A tyrosine, with its broad aromatic ring, sits on a helix near the start of our target's chain and makes a good landmark for the site we are about to explore. The target is bacteriohemerythrin from Rhodospirillaceae, and the design facing it is a helical minibinder of 72 residues.

Here is the target: MSLVQWSDELTVGVAAVDDDHRKLFSLVNYLYDSMVAGRERPVVDDFINSLLIYTREHFAREEAFFEETGYPDSFVHKKEHDDLIRQITDVRESFKSGATPQKTLEMIGFLNKWLIEHIRKSDKKYAPHLHAQGIS

And here is the starting design: SEVERLRREYRRLKRELERRKREAKRQFQYYLQNGLGKEEVRVLERMAYVIMRIHRRLRRIARRIRELLAAQ

Computed backbone of the complex, before any changes:
């Protein structure tokens, strides 16, 4: 059973983006599972690093779509991306004193809430624009 | 045999583990929908420590089974 289950309501309608979103939720679930299994701190740190790398790759993919298609709200959308990257980086630094279950649970809760809200409020807004430019 | 007893204990603990994992995930999902503050995180943390303890017991039993089979 997954902590967060993908649901069709989160579908944006752009295949590459929907694949990325499924992968991101899968990584968050793996982080939770790794923590409760009692895996060593280096293994948990590796999951967090992978999550950050993949998040950057996902954001770069969206931003490339915005550049290719001239999405009008690209600047505001990119600021949301930059804000998350900064927040994850700050949390990652706080883990250097110890990745406790408390800190890990707080990060999972934050990421889950952020991702759902960002998809619903920001990612779905660009789908009609990308579709009009032939991207689906 | 000792291996058979350990396998039975392993299966019992595995069922308990799965039950507690489901409970913890349902509680986490509830808090995500209704508010996840410090008190809610403390509840989830306590549930996580129980799960971690069962995982450690399962690993110990599996290790003991491997040792016994290797000695045969």
């Amino acid at each position: 059973m997954s902590l967060v289950q993908w649901s069709d309501e989160l579908t944006v309608g752009v295949a590459a983006v929907d694949d990325d979103h499924r992968k991101l939720f899968s990584l968050v679930n793996y982080l939770y599972d790794s923590m409760v299994a009692g895996r060593e701190r280096p293994v948990v740190d590796d999951f967090i690093n992978s999550l950050l790398i993949y998040t950057r790759e996902h954001f770069a993919r969206e931003e490339a779509f915005f550049e290719e298609t001239g999405y009008p709200d690209s600047f505001v959308h990119k600021k949301e991306h930059d804000d998350l990257i900064r927040q994850i980086t700050d949390v990652r630094e706080s883990f250097k004193s110890g990745a406790t279950p408390q800190k890990t649970l707080e990060m999972i809760g934050f990421l889950n809430k952020w991702l759902i809200e960002h998809i619903r409020k920001s990612d779905k807004k660009y789908a009609p624009h990308l579709h009009a430019q032939g991207i689906s | 045999s000792e291996v058979e007893r350990l396998r039975r204990e392993y299966r019992r603990l595995k069922r308990e583990l799965e039950r507690r994992k489901r409970e913890a995930k349902r509680q986490f999902q509830y808090y995500l929908q209704n508010g996840l503050g410090k008190e809610e995180v403390r509840v989830l943390e306590r549930m996580a420590y129980v799960i971690m303890r069962i995982h450690r017991r399962l690993r110990r039993i599996a290790r003991r089974i491997r040792e016994l089979l290797a000695a045969q």

Every structure and outcome you will hear about is computed rather than measured, with each mutation judged from a prediction of the complex.

Our landmark is the target's Y32. Around it lie the N-terminal residues M1 to V4, a stretch from M35 to G38, and a second helical face from P101 to N112. The binder's first helix reaches toward Y32 and the N-terminus, while its second runs past the target's L105, P101 and V36. At each step, a script mutates the current lead, meaning the best design so far, which to begin with is the starting design.

We begin with R22E+V41N, whose predicted affinity trails far behind that of the starting design. The binder's R22, in the first helix, rests against the target's M1, and its V41, in the second, meets E106. One mutation reverses a charge and the other makes a nonpolar position polar. The variant cannot be placed reliably on the target, and we cannot tell which mutation is responsible.

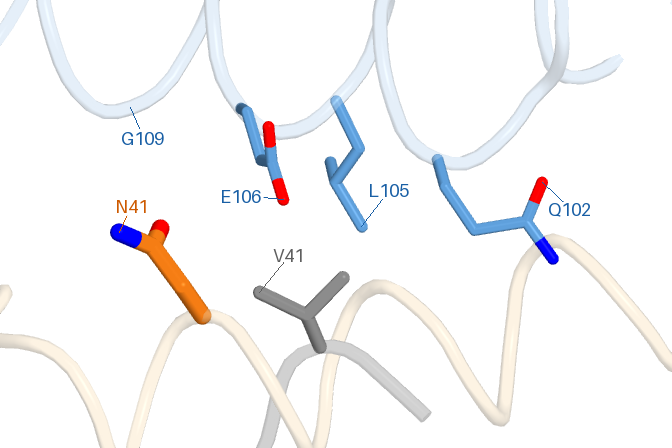
V41N beside the target's Q102, L105, E106 and G109, with the old side chain gray, the new one orange and target residues blue. The close-ups each come from a single predicted structure, whose polar contacts are dashed; the text follows the consensus of the predictions, so the two can differ.

Next is Y49M, and versus the starting design this variant is probably the stronger binder. In the second helix, the tyrosine lies against the target's P101, whereas methionine only grazes it. The binder's L32 also loses the target's G109, and its A48 eases away from M35. These contacts do not explain the gain, though a slimmer, flexible side chain may be easier to accommodate. Y49M becomes the current lead.

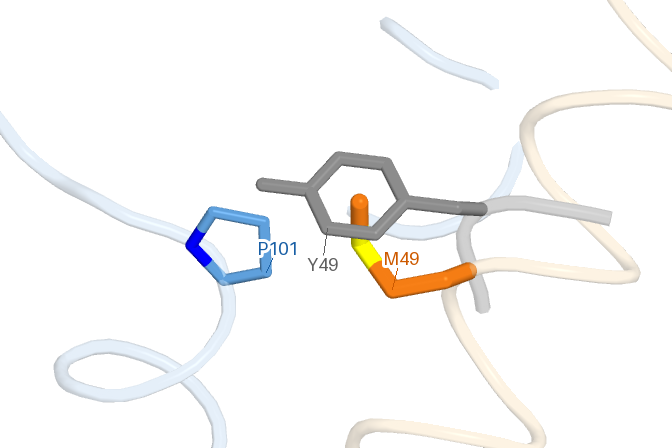
Y49M next to the target's P101.

Now F28V: in silico, affinity declines sharply relative to the current lead. The phenylalanine projects from the binder's first helix into a largely nonpolar patch formed by the target's L3, Y32, I108 and G109. With valine, no dependable complex emerges. It is hydrophobic too, but presumably too short to stand in for the ring.

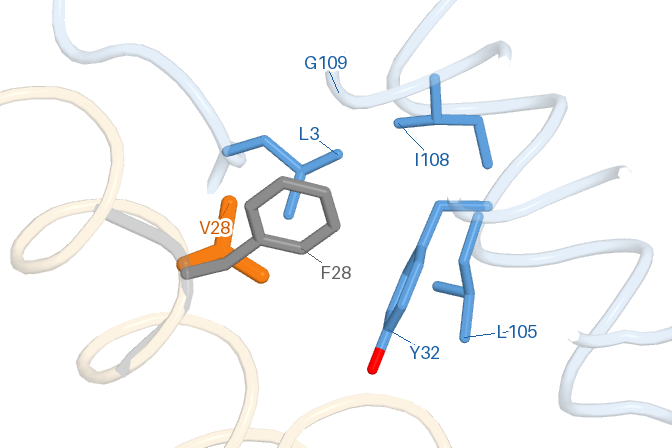
F28V, laid onto the earlier design's pose, among the target's L3, Y32, L105, I108 and G109.

Following E45N+H55F, the binder is expected to hold the target much less tightly. Both positions are in its second helix, where E45 lies against the target's Q102 and L105, and H55 against A37. The pair removes a negative charge and a ring capable of hydrogen bonding. The binder's placement becomes uncertain, and either change could be the cause.

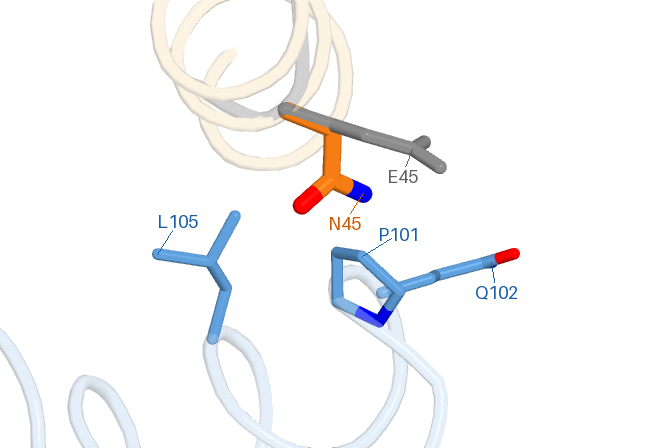
E45N, laid onto the earlier design's pose, near the target's P101, Q102 and L105.

With F28L+V41M, the modelled affinity falls well short of the current lead's. Leucine replaces the ring beside the target's Y32, and methionine lengthens the side chain facing E106. Both remain hydrophobic, yet the prediction finds no convincing arrangement. Given F28V, we might suspect the missing ring, but this pair cannot establish that.

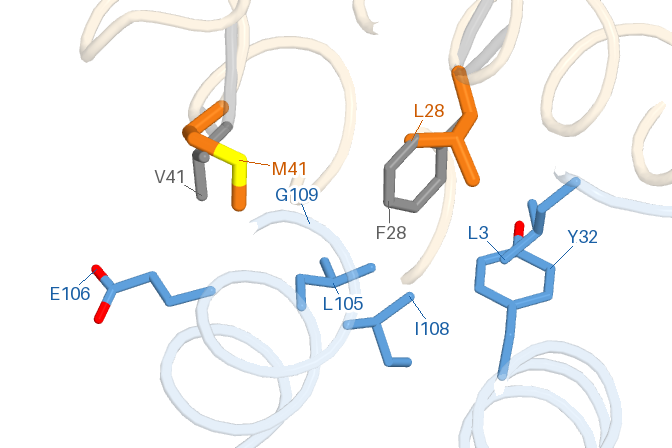
F28L+V41M, laid onto the earlier design's pose, with the target's L3, Y32, L105, E106, I108 and G109.

The F28R variant is probably a far weaker binder than the current lead. Arginine has plenty of length, but it brings a charge to where the phenyl ring meets the target's L3, Y32 and I108. The complex is again unresolved, which suggests that reach alone does not satisfy this patch.

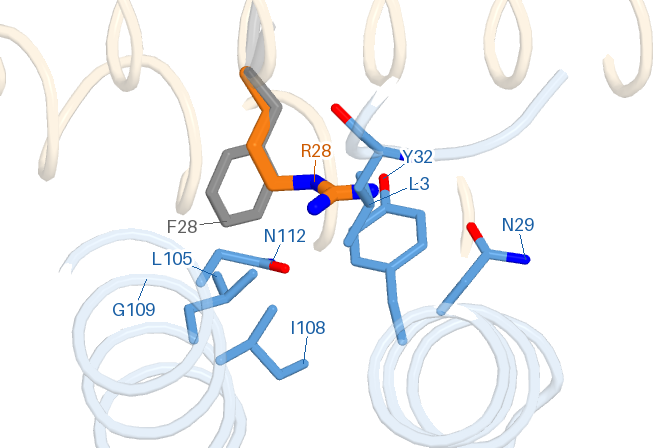
F28R, laid onto the earlier design's pose, with target residues including L3, Y32, L105 and I108.

We turn to E45W, and computed affinity drops steeply from the current lead. The glutamate beside the target's Q102 and L105 gives way to a bulky, uncharged ring system, and the binder no longer settles in a trustworthy position. Crowding could be the reason, and so could the loss of the acidic group.

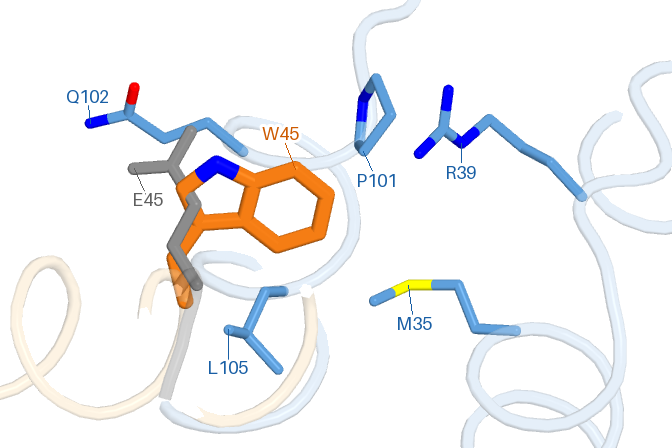
E45W near the target's M35, R39, P101, Q102 and L105.

After V41L+M52L, the binder is predicted to grip the target more tightly. In the second helix, L41 keeps the contact with the target's E106 and extends to L105, while L52 stays on P101 but gives up V36.

The surroundings adjust as well. The binder's K21 now meets the target's V36, and its H55 hydrogen bonds to the backbone of V36 and A37. Meanwhile, its K25 and R26 stop resting on the target's M1, and K25 loses a hydrogen bond to the target's N29. The new bonds may outweigh those losses, though this step cannot divide the credit between the mutations. Both join Y49M in the current lead.

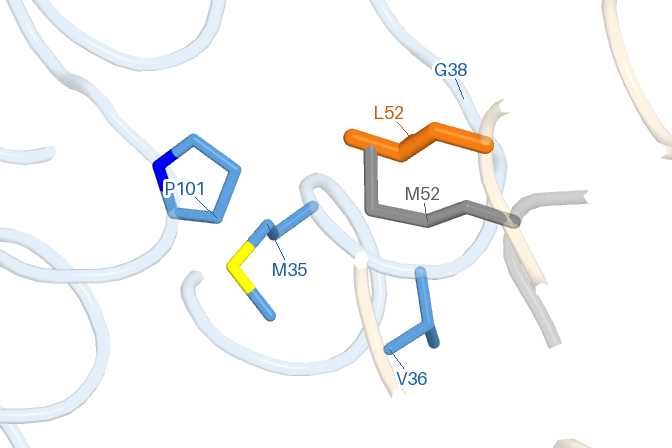
M52L with the target's M35, V36, G38 and P101.

For A48E, the predicted affinity trails that of the current lead. This alanine in the second helix only brushes the target's M35, P101 and L105. Glutamate makes fuller contact, with M35, V36 and P101, but carries a charge into nonpolar surroundings, which is likely costly. Elsewhere, the binder's L32 loses the target's N112, and its L36 loses G109.

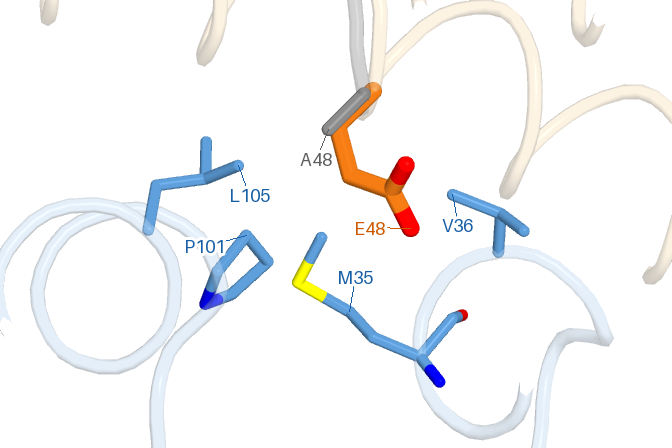
A48E among the target's M35, V36, P101 and L105.

Then comes F28I, probably a much weaker binder than the current lead. By now the ring touches the target's L105 as well as L3, Y32, I108 and G109. Isoleucine leaves the binder without a credible placement. Taken with valine and arginine, it suggests that this patch calls for a broad, flat, nonpolar side chain.

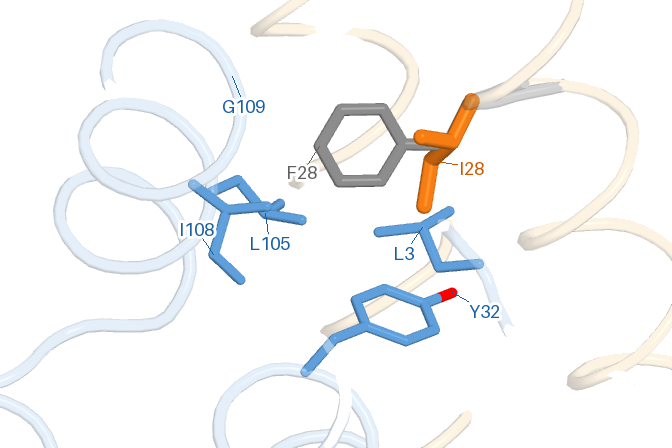
F28I, laid onto the earlier design's pose, among the target's L3, Y32, L105, I108 and G109.

In silico, L32M lowers affinity relative to the current lead. The leucine, one turn along from the binder's F28, touches the target's L3 and N112. Methionine keeps both and adds V4, so the contacts offer no clear reason for the decline. Perhaps the more flexible chain costs more to hold in place.

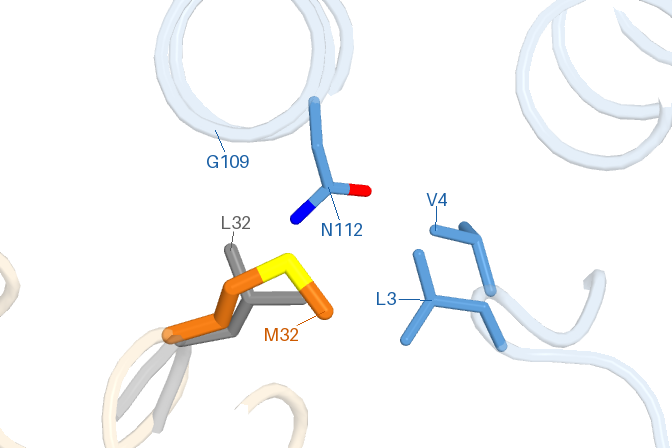
L32M beside the target's L3, V4, G109 and N112.

Following L32R+M49Y, we expect far weaker binding. The restored tyrosine lies against the target's P101 again. The arginine leaves L3 and N112 to rest on the target's F25, hydrogen bonding to its backbone and to the target's N29. The whole binder shifts: its A24 gains a backbone hydrogen bond to the target's Y32, but its K25 lets go of M1 and L3, and its K21 leaves V36. The new bonds apparently do not compensate, and neither mutation is isolated here.

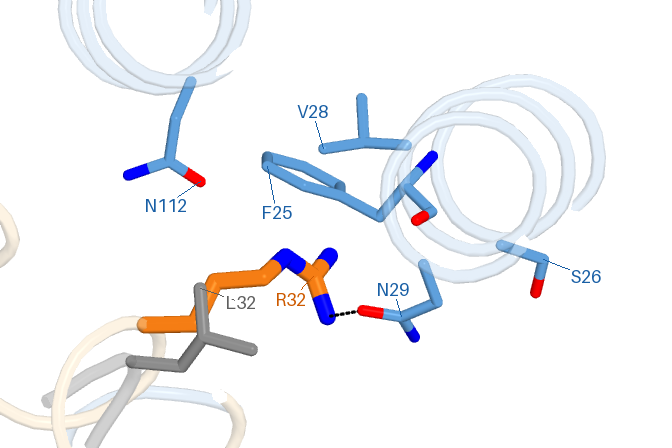
L32R, with the old binder laid onto the new pose, near the target's F25, S26, V28, N29 and N112.

With Q29N, the computed affinity lies far below the current lead's. The glutamine in the binder's first helix hydrogen bonds to the backbone of the target's S2 and L3, and leans against L3. Asparagine offers the same amide on a chain one carbon shorter, and merely skims S2, L3 and V4. The binder's F28 also loses L105. The amide seems to need its full reach to hold the target's N-terminal segment.

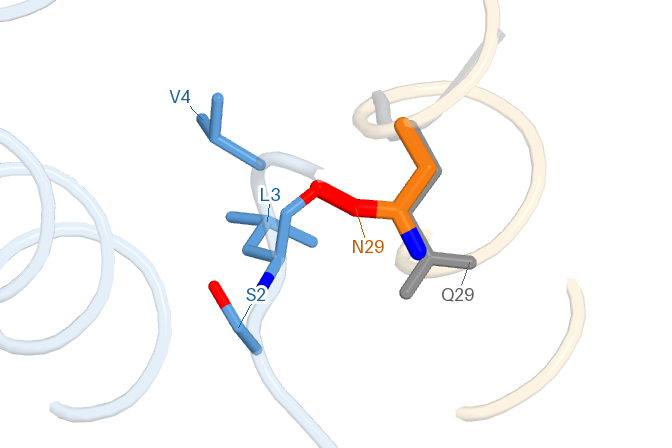
Q29N alongside the target's S2, L3 and V4.

Versus the current lead, E45L is probably much the weaker binder. Leucine trades the contact with the target's Q102 for P101 and L105, which sound like suitable hydrophobic partners. But the binder shifts much as it did with L32R+M49Y, pulling its K25 off the target's M1 and L3, and its K21 off V36. A good local match may count for little when the rest of the interface moves.

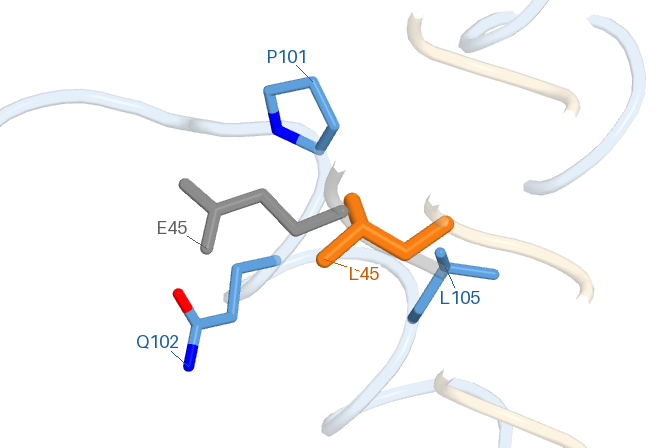
E45L with the target's P101, Q102 and L105.

With E45A, affinity in silico falls a long way from the current lead. Alanine still touches the target's Q102, so the contacts do not account for the drop. Crowding can hardly be the problem with so small a residue. What alanine shares with tryptophan and leucine is the absence of the acidic group, and I infer that this group matters.

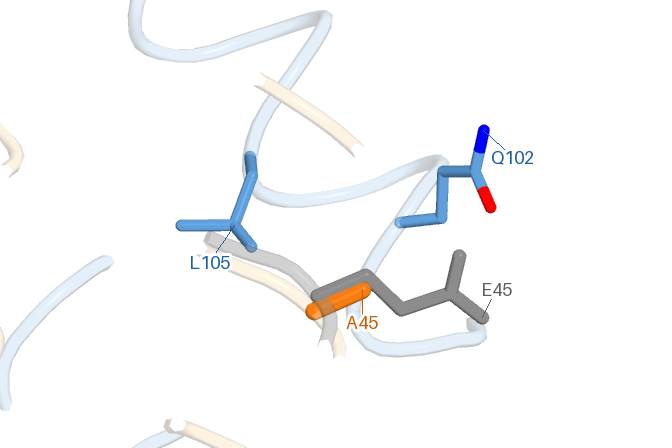
E45A near the target's Q102 and L105.

After L36I+E45R, the binder is predicted to hold on far less tightly. Its L36, in the loop between the helices, touches the target's G109, and isoleucine moves the branch point closer to the backbone. Arginine reverses the charge facing Q102. No reliable complex is found, which fits the other replacements of E45 and leaves the effect of L36I unknown.

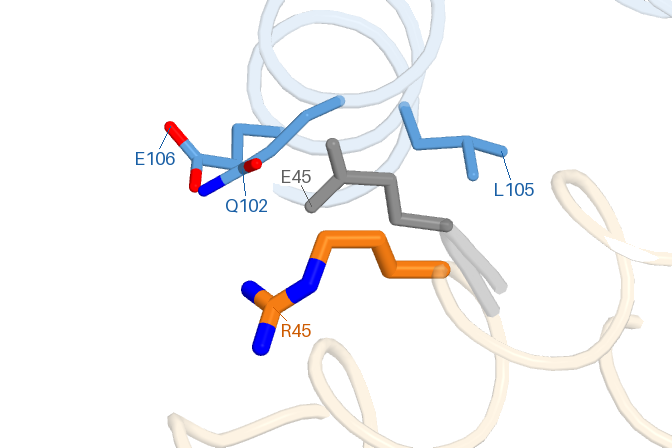
E45R beside the target's Q102, L105 and E106.

The modelled affinity conferred by A48V exceeds that of the current lead. Where alanine only brushes the target's M35, P101 and L105, valine sits against them all. The binder's L44 also gains L105 and its K25 regains M1, although F28 loses G109. Valine appears to fill a nonpolar gap without the charge that glutamate brought, and A48V is carried into the current lead.

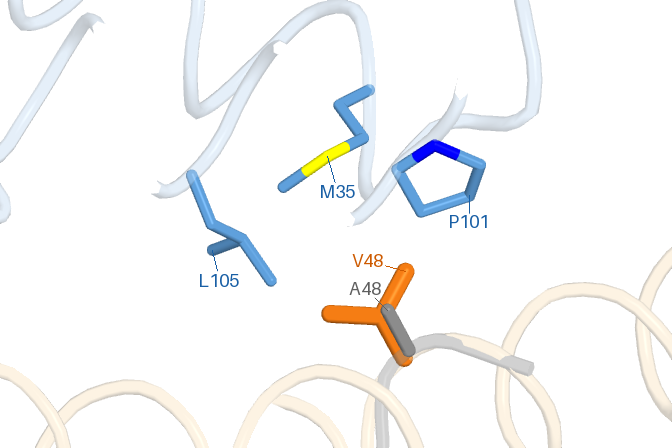
A48V among the target's M35, P101 and L105.

The Q29W variant is probably a weaker binder than the current lead. Tryptophan lies against the target's V4 and Q5, giving up the backbone hydrogen bonds to S2 and L3. The binder's K25 gains polar links to the target's N29 and D33, but its L32 loses L3, its V48 loses P101, and its H55 loses the hydrogen bond to A37. The ring's new contacts may explain why the penalty is milder than with asparagine.

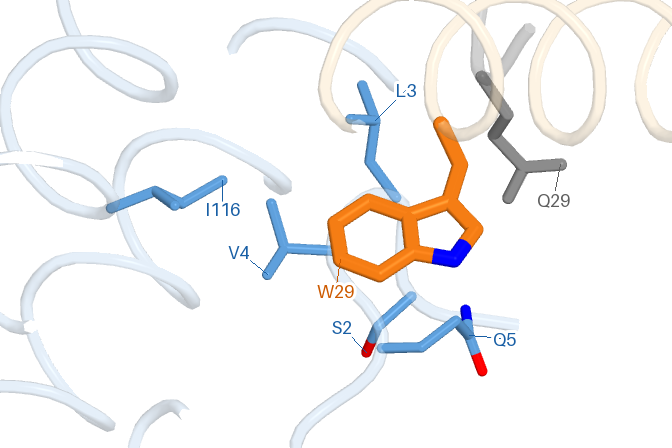
Q29W with the target's S2, L3, V4, Q5 and I116.

Now the reversal L41V, whose affinity in silico is on par with the current lead. Valine keeps the target's E106, while binder positions 41 and 48 both lose touch with L105. The leucine's extra reach therefore seems dispensable here, hinting that M52L drove the earlier paired gain, although the background has since changed. The current lead keeps L41.

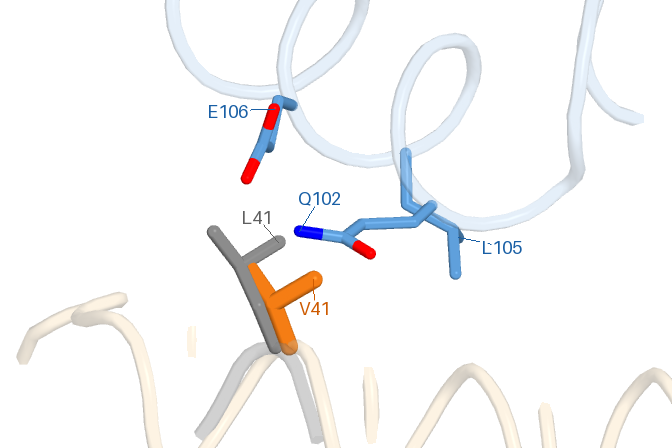
L41V beside the target's Q102, L105 and E106.

That leaves V41L+A48V+Y49M+M52L as our best design, with a confidently modelled interface and far stronger predicted binding than the starting design.

Its sequence is: SEVERLRREYRRLKRELERRKREAKRQFQYYLQNGLGKEELRVLERMVMVILRIHRRLRRIARRIRELLAAQ

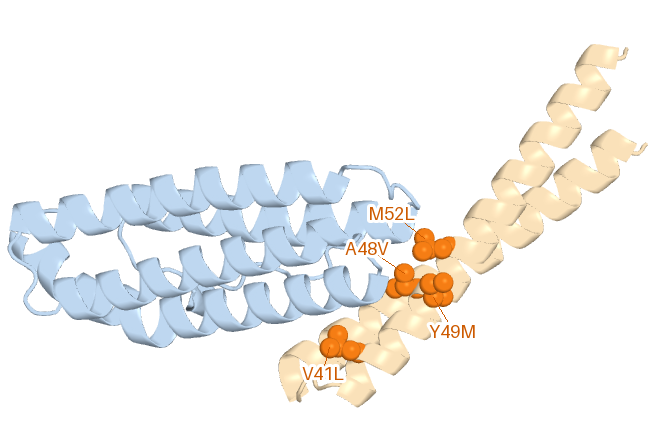
The whole final complex, with the target pale blue, the binder pale orange and the side chains that differ from the start as orange spheres.

So what does this target want? On the binder's first helix, the predictions favor phenylalanine at 28, set against the target's L3, Y32, L105 and I108. They favor glutamine at 29, long enough to hydrogen bond to the backbone of S2 and L3, and leucine over methionine at 32. The binder's K25 also holds the target's N-terminus, though it is never varied.

On the second helix, they favor glutamate at 45, facing the target's Q102, and valine at 48, fitted among M35, P101 and L105. Methionine is preferred to tyrosine at 49, leucine or valine serves at 41, and leucine is the likely preference at 52. The binder's H55 bonds to the backbone of the target's V36 and A37, but is never tested alone.

The predictions argue against aliphatic or charged replacements for the binder's F28, a shorter or bulkier residue at 29, loss of the glutamate at 45, and an acidic side chain at 48. Throughout, they reward a side chain that suits its neighbors and preserves the wider interface more consistently than one that simply touches more of the target.